Designing a minibinder for a TetR family regulator

The target is a TetR family transcriptional regulator from Eubacteriales.

Target sequence: MAENKKKELIQKTYEILKDVGPEDTKIRTIASKANCTSTVIYRHFNDLDHLLLFASIKFLEDYMVDLQKIFNSNMNALDMGVLMWESFSKYAFQNIHVFETLFWGKYKENLGDTIFEYYQLFPDEWIHSDGLSASVFFNDDLQGRNRIMLRRAASTGYFTFDDAMLLSDLECCLFHGVLMEYKDVYRQPGMAEEGHERFMKMLDSLIVRYRIK

Starting binder sequence: DLADEALKALLYLAMKLGNPELYREILEVKANAPIMSESELYASIDRLYYKVKKAMEEKREEKRRRR

Backbone model:
Amino acid sequence: MAENKKKELIQKTYEILKDVGPEDTKIRTIASKANCTSTVIYRHFNDLDHLLLFASIKFLEDYMVDLQKIFNSNMNALDMGVLMWESFSKYAFQNIHVFETLFWGKYKENLGDTIFEYYQLFPDEWIHSDGLSASVFFNDDLQGRNRIMLRRAASTGYFTFDDAMLLSDLECCLFHGVLMEYKDVYRQPGMAEEGHERFMKMLDSLIVRYRIK
Amino acid sequence: DLADEALKALLYLAMKLGNPELYREILEVKANAPIMSESELYASIDRLYYKVKKAMEEKREEKRRRR
């Protein structure tokens, strides 16, 4: 009943987001595609940005799969953290406005709770990760996600704890800065890969500067 | 092992309860289990079990009152 309409609204919005970014998605287009009024949409969501957050979560599926593979490996915490960034950056540069909605949008502080609610509504889409990868994935913010791996890298001797906490913030600011430089061009051939590679080069240089082993 | 199976069961129950804070708390214990002492791990599992049991009782009472 009400849950079925909420699920339909999320699914129809995701279909629209595959064709246009959240910056060009209109409430009227969603209402038309779901065969309802905007009033019905607002019964289920606080505003358009709230619905866009839910619909954007599906864009994290490949990242979640990669996280599970990375954390089931035998590599050290520093290399895991780098691969975590590599996966995140690759997908983010392919869909910059979607990732901005997820991590820097109006509802960014609700992301972890919204991911949880999403998989309550769509339990068959959940890959049943339950270890470190799930702990990262359900975190509320990007800095918190990054701190998990940097704290582990520090505890195994790659950084001091103070430097690891500083790096957590520096890496997130660096990523967002590079991401926004490409926000208007990433759909052009080669530009998403260029932005991703530029970030990864700068990240590697930053890590080399701070690592102590 | 028994601790890992207990934590998986608690995660399942927290998901069914719709309790994201409890779900994340259980995930954190499961992620840290390899670096916890056995006594710390089982104490954490006992605490989480009590929280999940209490949340299930509260949800059952809420459902009964709605009917």

All structures and binding changes here come from computational predictions, not measurements.

Q: What does R24K, in the binder's second helix, do to the starting design, our first parent?

A: The modelled interaction gets weaker, so Arg24 stays. The substitution keeps the positive charge, and since neither design docks convincingly, no contacts explain the difference.

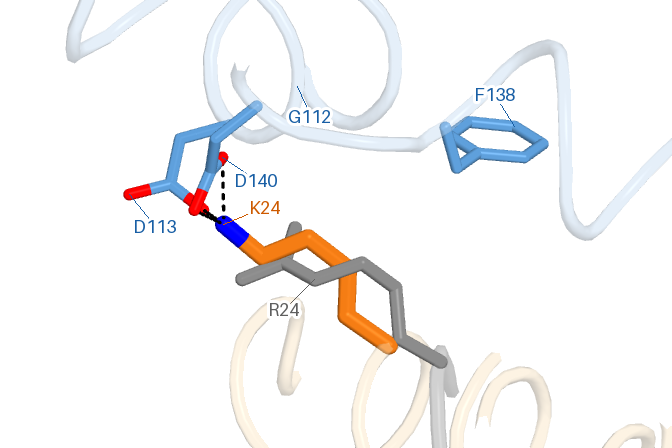
R24K near target Asp113, Phe138 and Asp140, with the old side chain gray, the new one orange and target residues blue. Throughout, dashed lines are the polar contacts of just the one model drawn; only those that persist from model to model count as bonds in the text.

Q: What about E5R/Y23F/P34Y, spanning the first and second helices?

A: This mutant is predicted to bind more tightly and becomes the parent. A defined pose emerges, with binder Phe23 against the target's aromatic Phe116, Trp126 and Phe138, and binder Tyr34 against target Arg151, Arg152 and Ser155. Binder Arg5 finds no consistent partner. Losing a hydroxyl may suit the aromatic patch, and replacing proline may steady the helix, but their contributions cannot be separated.

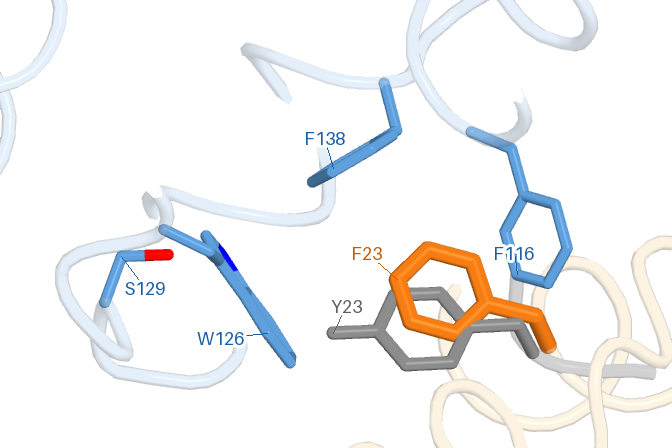
Y23F with target Phe116, Trp126, Ser129 and Phe138.

Q: How does L27Y, in the second helix, fare?

A: It is expected to reduce affinity sharply. In the parent, Leu27 rests against target Ala134, Ser135 and Phe138, and its backbone hydrogen-bonds to Ser135. The mutant has no reliable pose, suggesting that a larger ring with a polar tip fits this spot poorly.

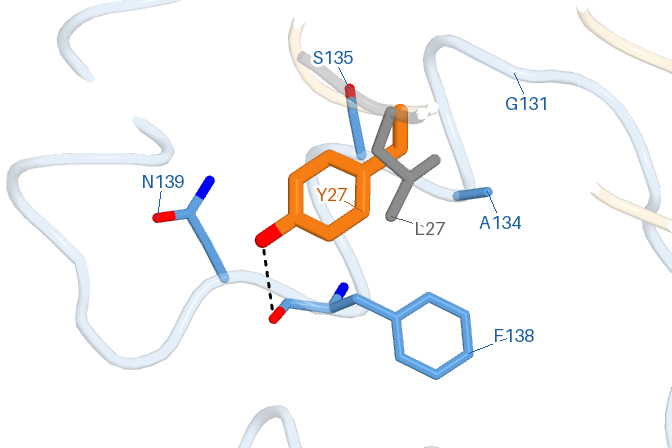
L27Y with target Ala134, Ser135 and Phe138.

Q: What happens with F23V, a helical turn earlier?

A: Predicted binding is much weaker, and the docking becomes uncertain. Valine is still hydrophobic, but probably too short to reach across target Phe116, Trp126 and Phe138 as the parent's phenylalanine does.

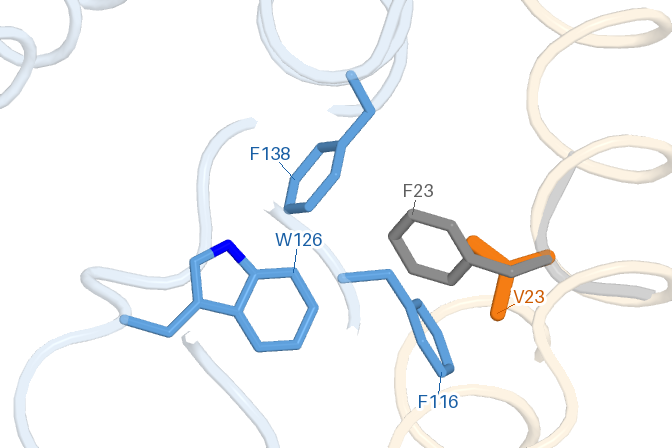
F23V laid onto the parent's pose, with target Phe116, Trp126 and Phe138.

Q: And R24L/L27G/Y34F, all along the second helix?

A: The modelled interaction weakens greatly, leaving no settled pose. The binder gives up Arg24's salt bridge to target Asp113, the Leu27 side chain and the Tyr34 hydroxyl. Glycine may also loosen the helix, so there are several plausible causes.

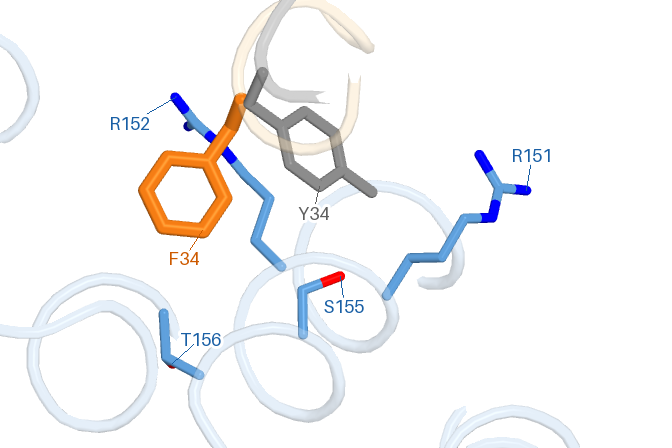
Y34F with target Arg151, Arg152 and Ser155.

Q: What does P20V/A31I/Y34W do in the same helix?

A: Predicted affinity is essentially unchanged, and the parent is kept. Binder Val20 meets target Phe116 as proline did. Ile31 lies against target Ser135 and Ile148, where alanine only grazed the surface, while Trp34 keeps target Arg152 and Ser155 but loses Arg151. Elsewhere, binder Lys8 reaches target Ser129 and Arg24 pairs with target Asp140, but Leu27 leaves target Phe138. These gains and losses may cancel.

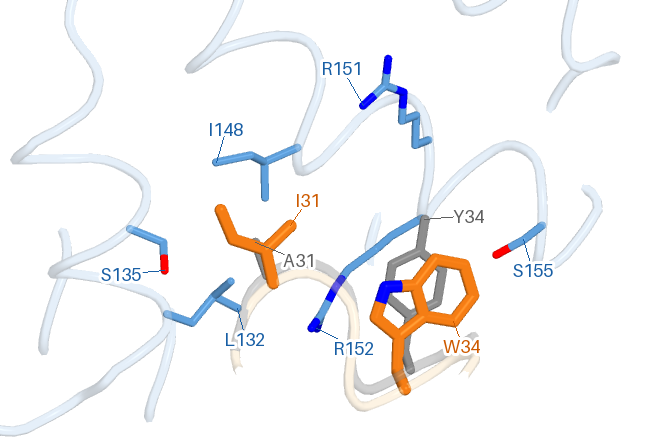
Y34W and A31I with target Ser135, Ile148, Arg151, Arg152 and Ser155.

Q: How does F23E/K30F/A31H, also in the second helix, compare?

A: This mutant is predicted to bind far more weakly and cannot be placed reliably. A carboxylate replacing Phe23 in the target's aromatic patch is a likely cost. However, the rings replacing binder Lys30, which lay against target Gly131, and the small Ala31 could also crowd the interface.

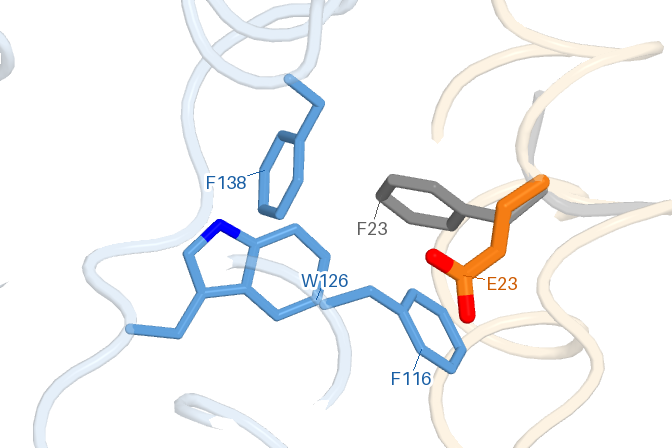
F23E laid onto the parent's pose, with target Phe116, Trp126 and Phe138.

Q: What follows from K8Y/N19K/F23M, covering the first two helices and the loop between them?

A: Expected affinity falls steeply, with no clear docking. In the parent, Lys8 contacts target Asp130, and Asn19 only brushes target Phe116. Removing a positive charge near an aspartate may hurt, as may trading the flat Phe23 ring for flexible methionine.

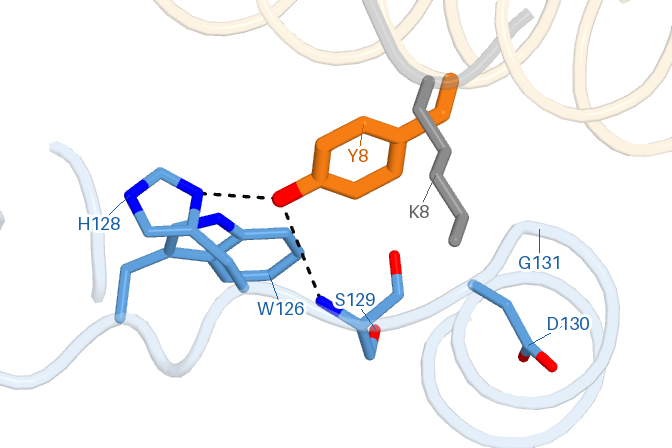
K8Y with target His128, Ser129 and Asp130.

Q: What about L11D/Y12L/L27I, in the first and second helices?

A: The modelled interaction becomes much weaker and loses its defined pose. Binder Leu11 skimmed target Trp126, Gly131 and Ala134, a largely nonpolar setting that may disfavor aspartate, while Tyr12 only grazed that tryptophan. Isoleucine branches closer to the backbone than leucine and may not reproduce Leu27's fit.

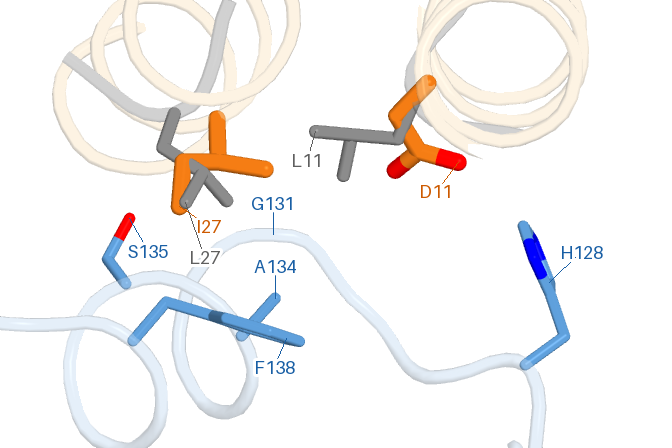
L27I and L11D with target Gly131, Ala134, Ser135 and Phe138.

Q: What is the effect of G18S, in the binder's loop?

A: It is expected to reduce affinity, and the pose becomes uncertain. Gly18's faint contacts with target Phe116 and Gln120 explain little. Perhaps the loop needs a backbone shape that glycine adopts more easily.

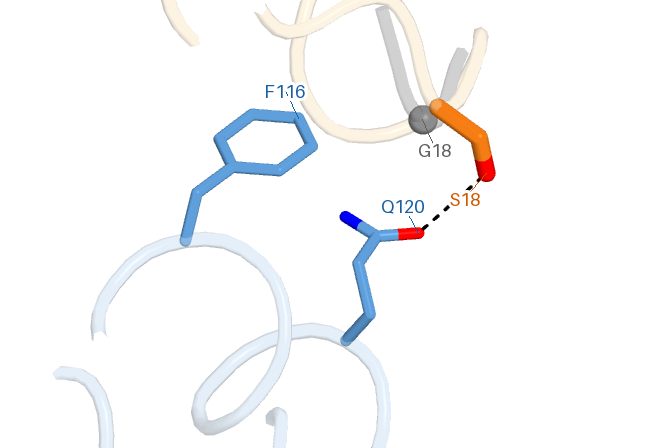
G18S with target Phe116 and Gln120.

Q: How does the binder respond to Y12F/N19P/L27F?

A: Predicted binding drops greatly, and no dependable pose remains. Binder Tyr12 and Asn19 made only marginal contacts, though proline could distort the loop. As with tyrosine earlier, a ring at position 27 may be too bulky against target Ala134, Ser135 and Phe138.

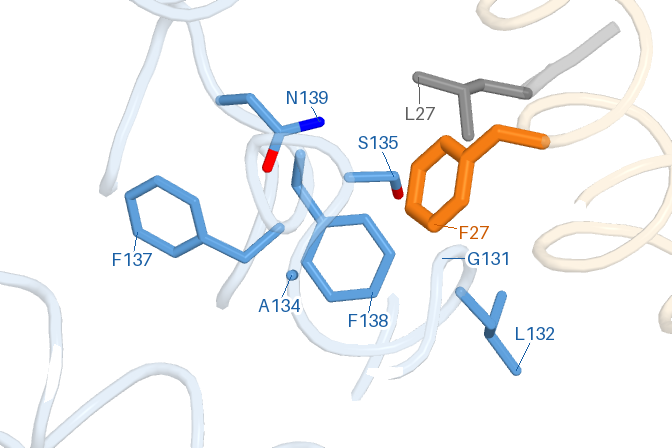
L27F with target Ala134, Ser135 and Phe138.

Q: And to L11E/L27A/N32E?

A: The mutant is predicted to bind much more weakly, without a clear placement. Alanine probably leaves Leu27's space underfilled, and Glu11 brings charge to a largely nonpolar spot. Binder Asn32 lightly touched target Arg151, but any attraction a glutamate adds there evidently does not compensate.

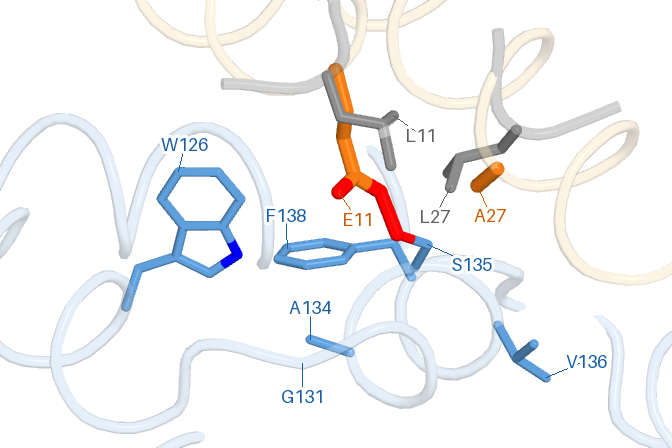
L27A and L11E with target Trp126, Gly131, Ala134 and Phe138.

Q: What comes of F23L/L27F/N32M, in the second helix?

A: Computed affinity is far lower, and the docking is unresolved. Swapping the binder's phenylalanine and leucine preserves their combined hydrophobicity, which suggests that shape matters around target Phe138. The change at peripheral Asn32 could contribute too.

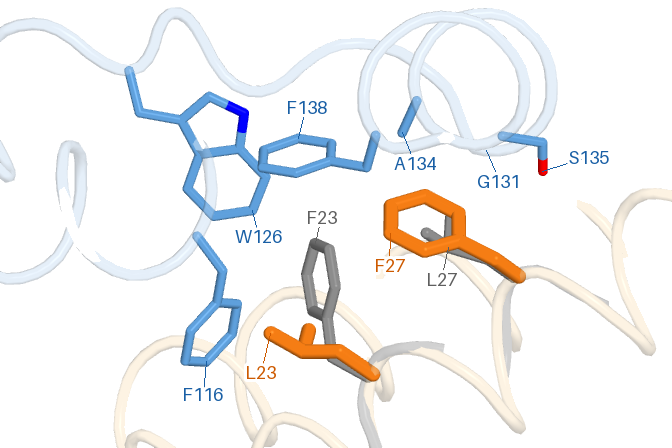
L27F and F23L laid onto the parent's pose, with target Phe116, Trp126, Ser135 and Phe138.

Q: What does K30S, in the same helix, do?

A: The modelled interaction gets much stronger, making this mutant the parent. Ser30 sits against target Gly131 as lysine did. Binder Lys8 gains contact with target Ser129, while Leu27 loses its packing against target Ser135. These modest shifts do not explain so large a gain, but a short side chain may let the helices fit together more comfortably.

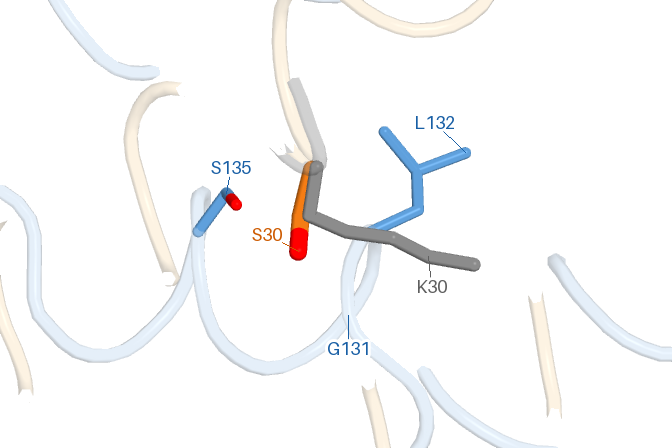
K30S with target Gly131, Leu132 and Ser135.

Q: How does L11V/Y12N/P20L, across the first and second helices, fare?

A: It is expected to enhance affinity and is carried forward. Binder Asn12 keeps tyrosine's contact with target His128 and adds hydrogen bonds to target Trp126 and the Ser129 backbone. Leu20 touches target Asp113 as well as Phe116, which proline already met, while Val11 stays marginal. Binder Arg24 gains a salt bridge to target Asp140 and a hydrogen bond to the target's Phe138 backbone, and Leu27 again packs against target Ser135. The new polar bonds plausibly help, though no single substitution can take the credit.

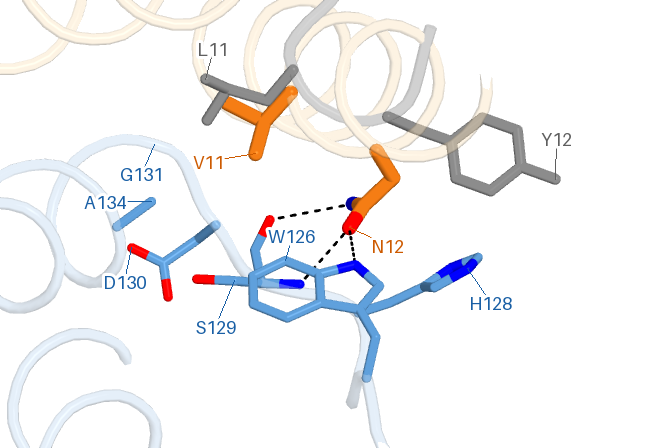
L11V and Y12N with target Trp126, His128, Ser129 and Ala134.

The best design overall combines E5R/L11V/Y12N/P20L/Y23F/K30S/P34Y and is predicted to bind far more tightly than the start, with a confidently modelled interface.

Final binder sequence: DLADRALKALVNLAMKLGNLELFREILEVSANAYIMSESELYASIDRLYYKVKKAMEEKREEKRRRR

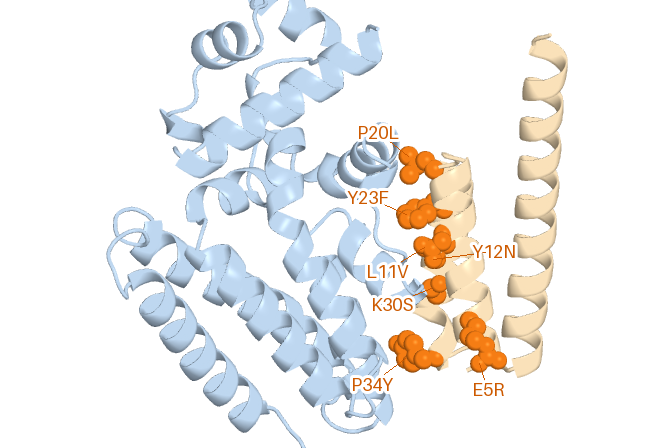
The final complex, with the target pale blue, the binder pale orange and side chains that differ from the start as orange spheres.

The predictions favor a hydrophobic center with closely matched shapes: binder Phe23 against target Phe116 and Phe138, and Leu27 against target Ala134, Ser135 and Phe138. Binder Met15, never varied, adds packing against target Phe116, Tyr119, Trp126 and Phe138.

Around this center, they favor a small serine at binder position 30 facing target Gly131, and arginine at 24 pairing with target Asp113 and Asp140. Support for hydrogen-bonding Asn12, hydrophobic Leu20, an aromatic residue at 34 near target Arg152, and Lys8 beside target Asp130 comes only from combined substitutions.

They argue against valine at binder position 23, tyrosine at 27 and serine in place of Gly18. Other replacements for Phe23 or Leu27, and acidic residues at 11, also look best avoided, although these appear only alongside other changes.